# Mutating a nanobody against RuvC

The target is the crossover junction endodeoxyribonuclease RuvC from Methanomicrobiales.

Target sequence: MIVIGIDPGIARVGYGVIEKQERQIRPLCYGCIETSARDRTTSHRLHEIYTRIQALIAEHSPDEIAVEELFFTKNVTSAIRVAEVRGVILLAADRIWSAAF

Starting nanobody, numbered sequentially rather than by an antibody scheme: EVQLVESGGGLVQPGGSLRLSCAASGFTSSIRKYAWFRQAPGKEREGVSGISVILGTTYYADSVKGRFTISSDNAKNTVYLQMNSLRPEDTAVYYCARGKPSAKNVLDPSGMIYWGKGTLVTVSS

In silico complex, binder last:
Amino acid sequence: MIVIGIDPGIARVGYGVIEKQERQIRPLCYGCIETSARDRTTSHRLHEIYTRIQALIAEHSPDEIAVEELFFTKNVTSAIRVAEVRGVILLAADRIWSAAF
Amino acid sequence: EVQLVESGGGLVQPGGSLRLSCAASGFTSSIRKYAWFRQAPGKEREGVSGISVILGTTYYADSVKGRFTISSDNAKNTVYLQMNSLRPEDTAVYYCARGKPSAKNVLDPSGMIYWGKGTLVTVSS
């Protein structure tokens, strides 16, 4: 069983791909999505995260995706930005089903 | 340990109603795509209805549109299938299934990673 874990951050979105078999865990790969480029708008950053997460799902065909929960912090602006990123990741991973095909 | 447990099946007369429940437990995944499938004796398993819990989008096979309603209760990790105006043709074992993140077609069983054991629905006079 293939699992992708995602850790959304303000500047970077970290991810790990693991294989689980009967309680054994084997790491397959790790990476990050850099989102802190100086010239990028918020909407451009979020669109790239969305696209990169979709590509990650297509490459690995995961059975599960785990996105880390946001914890409360003193810095409300940072918390809001992380929540925006987390929302986009969840949207990319929970794509709309249709039978109108 | 991941489990899907169906309940609510039984014997009902034509025109009657049943509500199926699917209790999901042991999941740590953020992805919540669920579908109901059914299998009548001697037939292939077919898709009935599906839901994307995050988006709230629902889908129905043509044979059940207007009669069946899928819903979820996220606080209880439970998905429901309300089946109204039941017909003898609805007689089958009903399965709850959880979709892979990459699954795009609710009617395609190959897109499902976890299956319940099924609950029998019999519609007969």

Every structure and binding effect described here is a computational prediction, not a measurement.

## 1. G99A and K104R

Applied together to this binder, G99A and K104R in CDR3 are predicted to benefit binding. K104 only grazes the target, whereas R104 lies against target R95 and W97 and hydrogen-bonds to the backbone of A92, R95 and W97. Those bonds plausibly outweigh the like charge of R95 nearby. Binder A99 makes no steady contact, though this candidate cannot separate the two mutations. It becomes the parent.

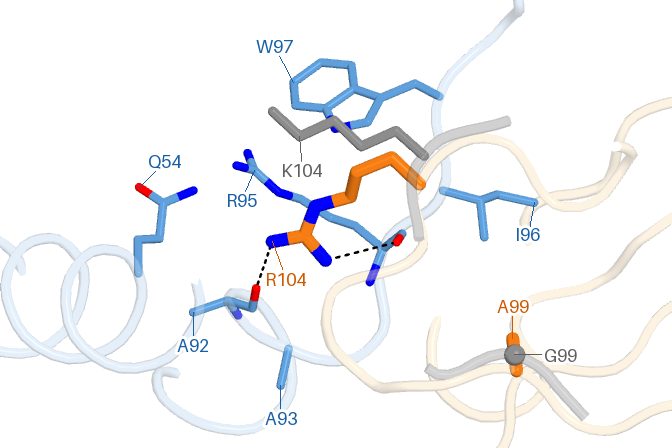
K104R and G99A near target A92, R95 and W97, with old side chains gray, new ones orange and target residues blue. Each close-up shows one of several predicted models, with close polar atoms joined by dashes; the text counts only contacts that most of the models share.

## 2. K33L and R104Y

With K33L in CDR1 and R104Y in CDR3, predicted binding is greatly diminished. In the parent, K33 hydrogen-bonds to the backbone of target A93 and R95, so both mutations remove a long, basic side chain from the same stretch of target. The candidate cannot be placed reliably, leaving no new contacts to interpret, and is dropped.

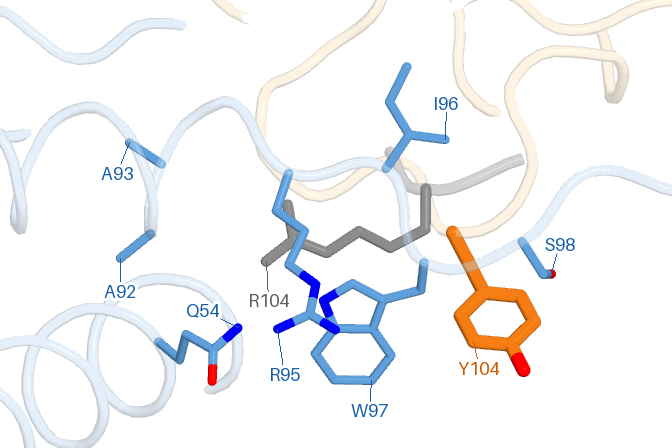
R104Y with target A92, R95 and W97.

## 3. P101A

Introduced into CDR3, P101A is a large predicted improvement. Alanine keeps the proline's contacts with target P62, E64 and I65 and adds a backbone-to-backbone hydrogen bond with D63. Proline has no amide hydrogen to donate, so freeing that group is a likely reason. The binder's neighbouring residues also engage, with K100 against target D63 and S102 bonding to the backbone of P62. This is the new parent.

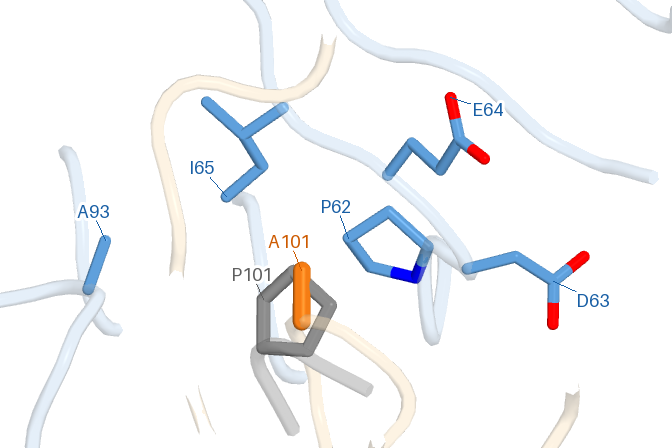
P101A beside target P62, D63, E64 and I65.

## 4. K33S

Applied to the new parent, K33S is predicted to be detrimental. The lysine lies along target D94 and I96 and bonds to the backbone of A93 and R95. Serine, apparently too short, only brushes D94 and I96, and binder S52 also loses part of its hold on D94. K33 stays.

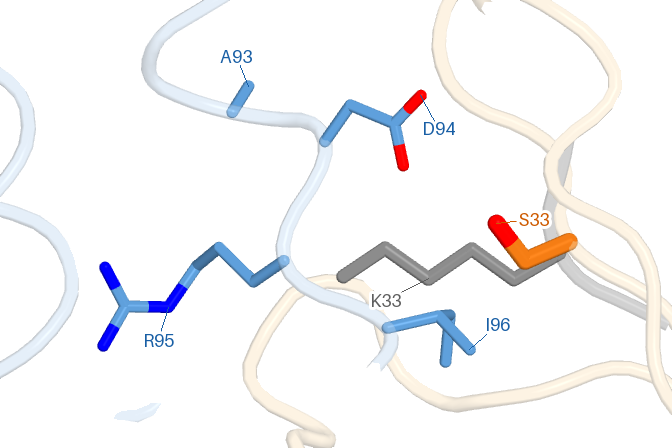
K33S with target A93, D94, R95 and I96.

## 5. S52L and Y59F

In the presence of S52L and Y59F, both in CDR2, binding appears weaker in the model. S52 hydrogen-bonds to both the side chain and backbone of target D94, while leucine merely rests against it. F59 gives up the tyrosine's contact with target S98 and only skims W97. Each mutation removes a hydroxyl, and either could be responsible. Neither is kept.

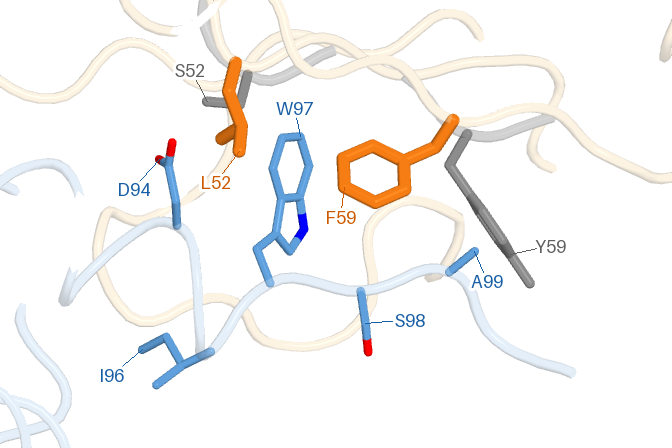
S52L and Y59F near target D94, W97 and S98.

## 6. I54V

Introduced into CDR2, I54V is a neutral change for predicted binding. Valine preserves the backbone hydrogen bond and side-chain contact with target D94 and also touches L90, so the extra carbon of isoleucine seems unnecessary. The backbone bond from binder R32 to D94 disappears as one from binder L55 forms, at no evident net cost. The parent is unchanged.

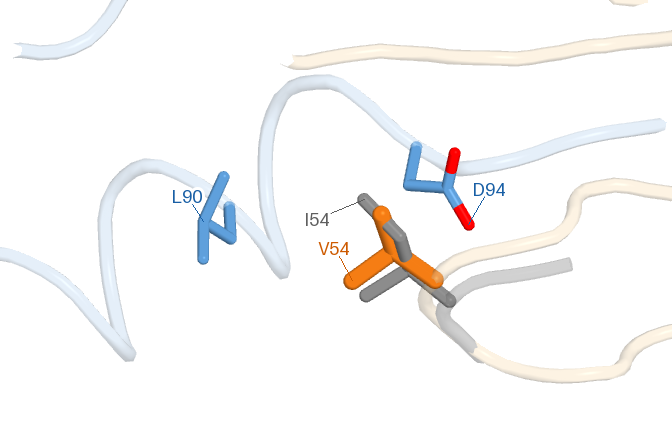
I54V beside target L90 and D94.

## 7. K100H

Applied to CDR3, K100H is predicted to be strongly detrimental. The local contacts do not explain this, since histidine still lies against target D63 and even adds a hydrogen bond to it. Giving up a positive charge beside an aspartate may matter, as may the loosening of binder S52 from target D94 elsewhere. The lysine stays.

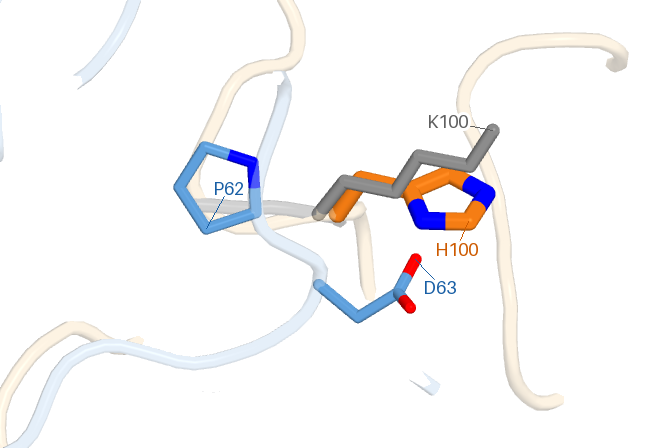
K100H next to target P62 and D63.

## 8. A99W

With A99W in CDR3, modelled binding falls sharply. The alanine hardly meets target D63, and the tryptophan makes only glancing contact with D63 and I96. Meanwhile, binder K33 loses its bonds to the backbone of target A93 and R95. The bulky ring probably disturbs that arrangement while offering little of its own, and it is not kept.

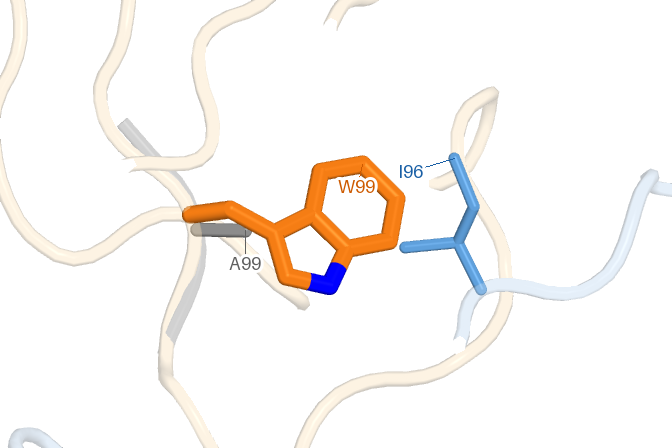
A99W near target I96.

## 9. S30W and S52F

Introduced together, S30W in CDR1 and S52F in CDR2 are a major predicted setback. S30 hydrogen-bonds to the backbone of the target strand at I65 and V67, and S52 to D94. The aromatic replacements lose those bonds, with W30 lying against target V67, R86, I89 and L90, and F52 against L90, A93 and D94. The nanobody shifts on the target, and the added hydrophobic contact apparently fails to compensate. Both serines stay.

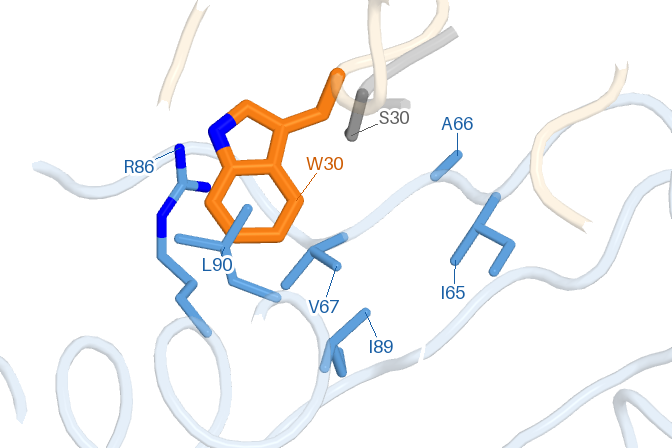
S30W among target I65, V67, R86, I89 and L90.

## 10. S102T

Applied to CDR3, S102T is predicted to harm binding greatly. Threonine still touches target S61 and P62, and its hydroxyl still bonds to the P62 backbone, but the backbone-to-backbone bond with P62 is gone. Binder K33 and S52 also lose bonds to the backbone of target A93 and D94, respectively. The extra methyl may distort a closely fitted loop. The parent keeps S102.

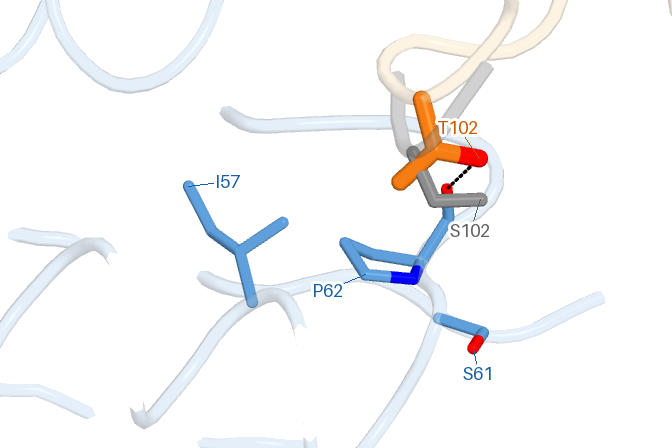
S102T with target I57, S61 and P62.

## 11. I51V

In the presence of I51V in CDR2, predicted binding appears unaffected. Isoleucine and valine both make only marginal contact with target I96, so there is little to gain or lose by trimming this side chain. The mutation is not carried forward.

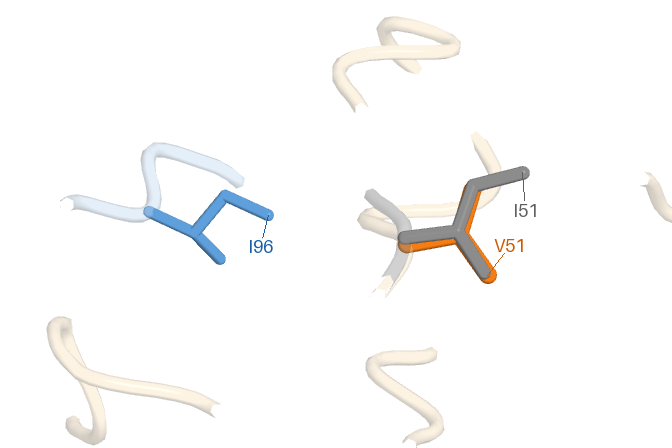
I51V near target I96.

## 12. S52M

Introduced alone, S52M is a predicted setback. Methionine touches target D94 but loses the serine's hydrogen bonds to it and the contact with I96, and binder I54 loses its own backbone bond to D94. Leucine and phenylalanine lose the serine's bonds too, but here no second mutation clouds the result. The position seems to need a small hydrogen-bonding group, and S52 stays.

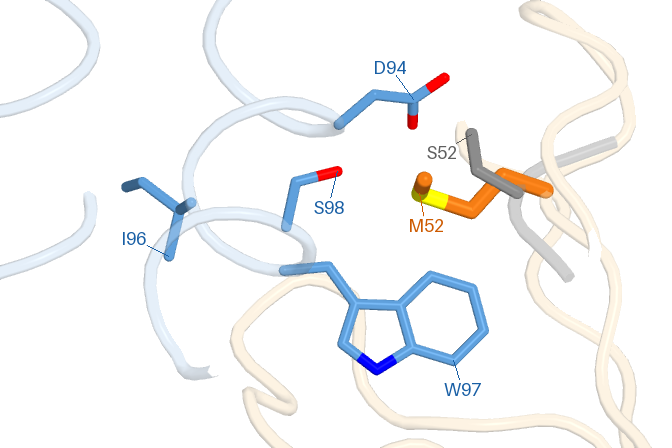
S52M beside target D94 and I96.

## 13. R104K

Applied to the parent, the reversion R104K is predicted to weaken binding. Lysine keeps the contact and backbone pairing with target W97 but loses the arginine's bonds to the backbone of A92, A93 and R95. The charge is the same, so the advantage probably lies in the guanidinium group, which can donate to several carbonyls at once. This suggests that arginine contributes to the first candidate's gain, and it is retained.

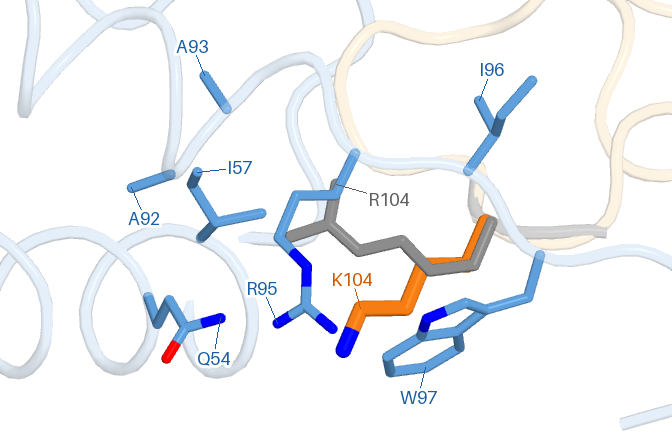
R104K with target A92, A93, R95 and W97.

## 14. I31Y and I54H

With I31Y in CDR1 and I54H in CDR2, computed binding is much diminished. Y31 keeps the isoleucine's contacts with target I65, A93 and D94 and adds a hydrogen bond to the backbone of L90. H54 still touches D94 but no longer bonds to it, and binder K33 loses its hold on target R95 and I96. Larger rings may crowd this area, though neither mutation can be blamed alone. Both are discarded.

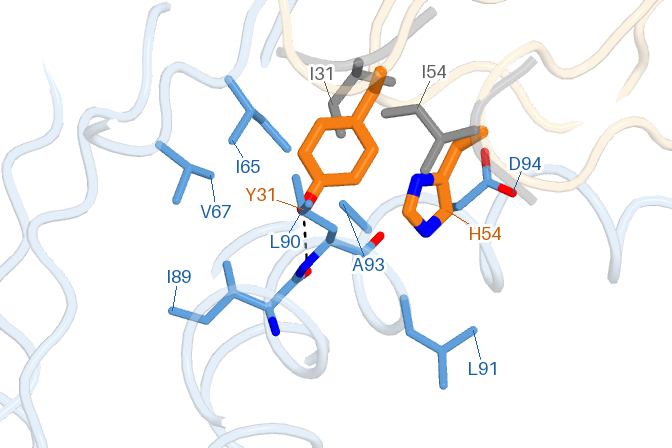
I31Y and I54H near target I65, L90, A93 and D94.

## 15. Y59R

Introduced into CDR2, Y59R is predicted to be a neutral change. The tyrosine rests against target S98, and the arginine lies against W97 instead. One peripheral contact seems to substitute for another, which suggests that an aromatic ring is not essential here. The parent keeps Y59.

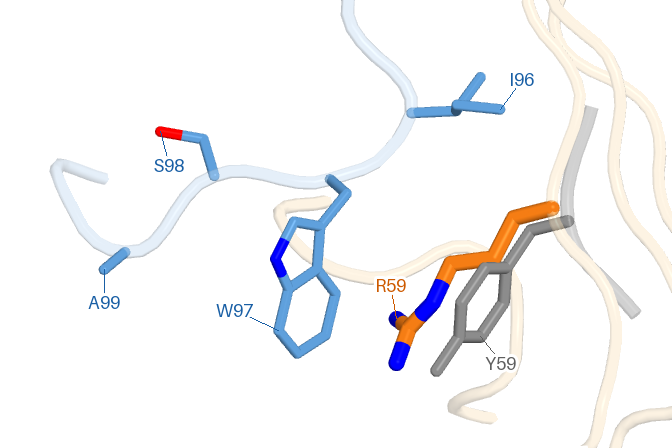
Y59R beside target W97 and S98.

## 16. I113M

Applied to CDR3, I113M is predicted to leave binding about the same. Methionine maintains the contact with target D63 and extends to M1, with no other change at the interface. That extra reach apparently adds little, and the mutation is not adopted.

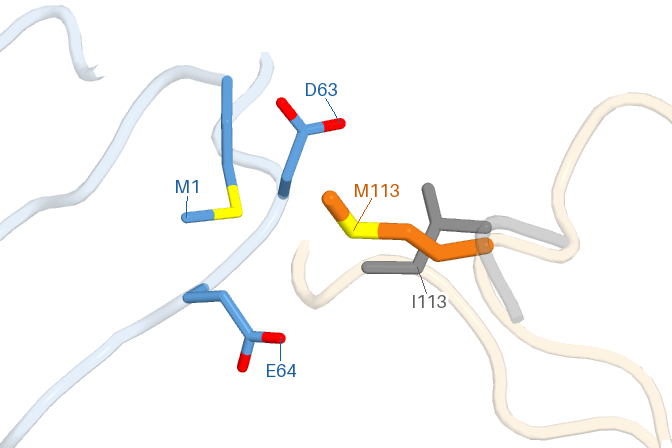
I113M with target M1, D63 and E64.

## 17. R104P

In the presence of R104P, binding appears diminished in the model. Proline has neither a guanidinium group nor a backbone amide hydrogen, and the bonds to target A92, A93, R95 and W97 all vanish. It only brushes the target loop around I96 and W97, and the nanobody changes position. As with lysine, lost hydrogen bonding is a likely cause. R104 stays.

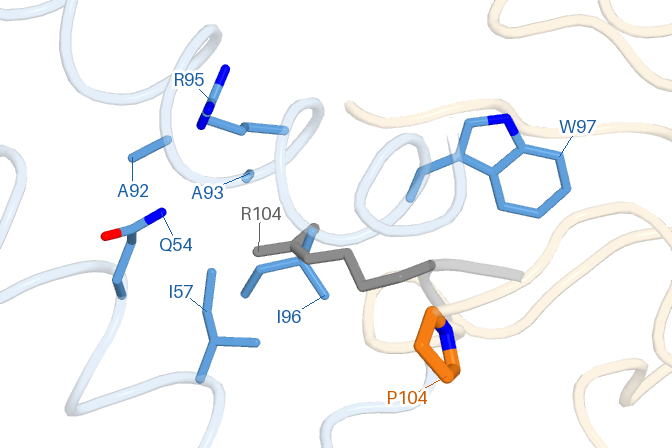
R104P near target A92, R95, I96 and W97.

## 18. S29A

Introduced into CDR1, S29A is a predicted improvement. The serine touches target E64 and hydrogen-bonds to the backbone of I65, while alanine scarcely meets either, so the local contacts do not account for the gain. Elsewhere, binder R98 forms a salt bridge with E64 in place of a hydrogen bond from binder Y114, I54 reaches target L90, and L55 bonds to D94. These changes may help, although each also occurs in candidates that do not improve. This becomes the parent.

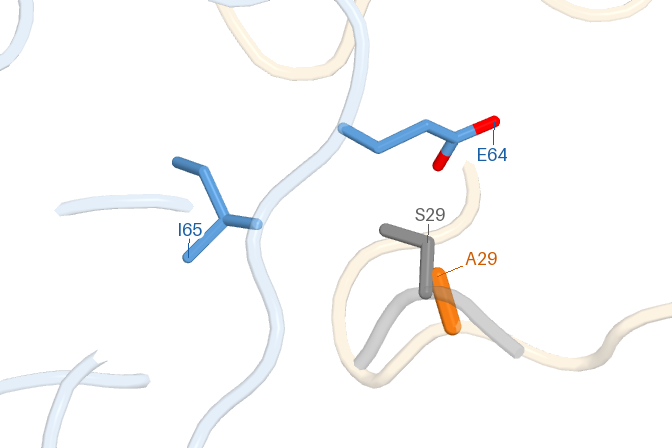
S29A beside target E64 and I65.

## 19. K33S

Applied to the parent that now carries A29, K33S is predicted to be strongly detrimental. Serine touches only target I96, losing the lysine's contact with D94 and its bonds to the backbone of A93 and R95. Binder S52 again loses contacts with D94, and this time with I96 too. The repeated pattern suggests that K33 both binds the target and supports CDR2. The lysine stays.

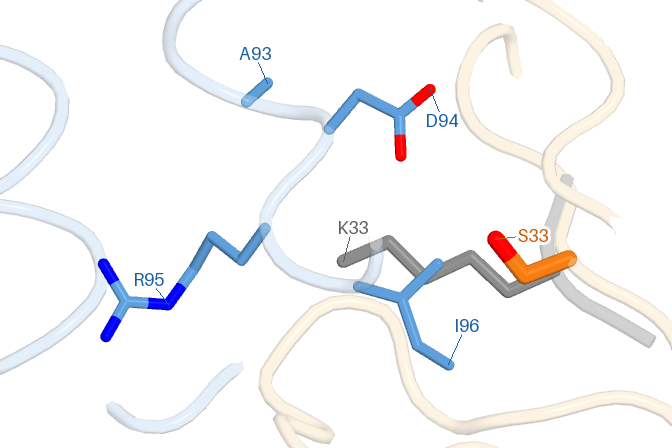
K33S with target A93, D94, R95 and I96.

## What this target wants from a binder

The best design is candidate 18, carrying S29A, G99A, P101A and K104R. It is predicted to bind far better than the starting nanobody, and its interface is modelled with confidence.

Final sequence: EVQLVESGGGLVQPGGSLRLSCAASGFTASIRKYAWFRQAPGKEREGVSGISVILGTTYYADSVKGRFTISSDNAKNTVYLQMNSLRPEDTAVYYCARAKASARNVLDPSGMIYWGKGTLVTVSS

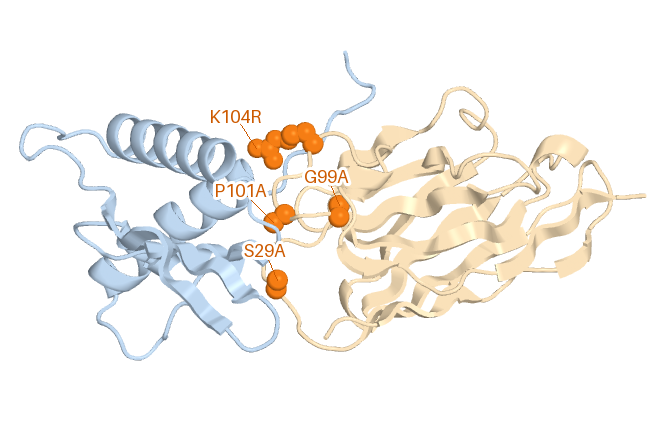
The final complex, with the target pale blue, the binder pale orange and side chains that differ from the start as orange spheres.

The predictions favor a binder that hydrogen-bonds to exposed target backbone in two regions. One is the loop and strand from target S61 to V67, where small residues suit: binder S30 pairs with I65 and V67, A101 with D63, and S102 with P62. Position 101 appears to need a free backbone amide, and position 102 prefers serine even to threonine. Beside them, binder K100 and R98 face the acidic D63 and E64, and alanine is preferred to serine at binder position 29.

The other region is the helix end and loop from target A92 to W97. Here the predictions favor long, basic hydrogen-bond donors, lysine at binder position 33 and arginine at 104, along with a small hydroxyl at 52 for target D94. Binder I31 and I54 supply modest aliphatic contacts, while positions 51, 54, 59 and 113 tolerate the single substitutions tried without gaining from them.

The models argue against shortening K33, replacing R104, putting hydrophobic side chains at 52, histidine at 100 or bulk at 99. Paired aromatic substitutions at 30 and 52, or at 31 and 54, also fare badly. On this surface, added contact is seldom predicted to repay the disruption of the existing hydrogen bonds.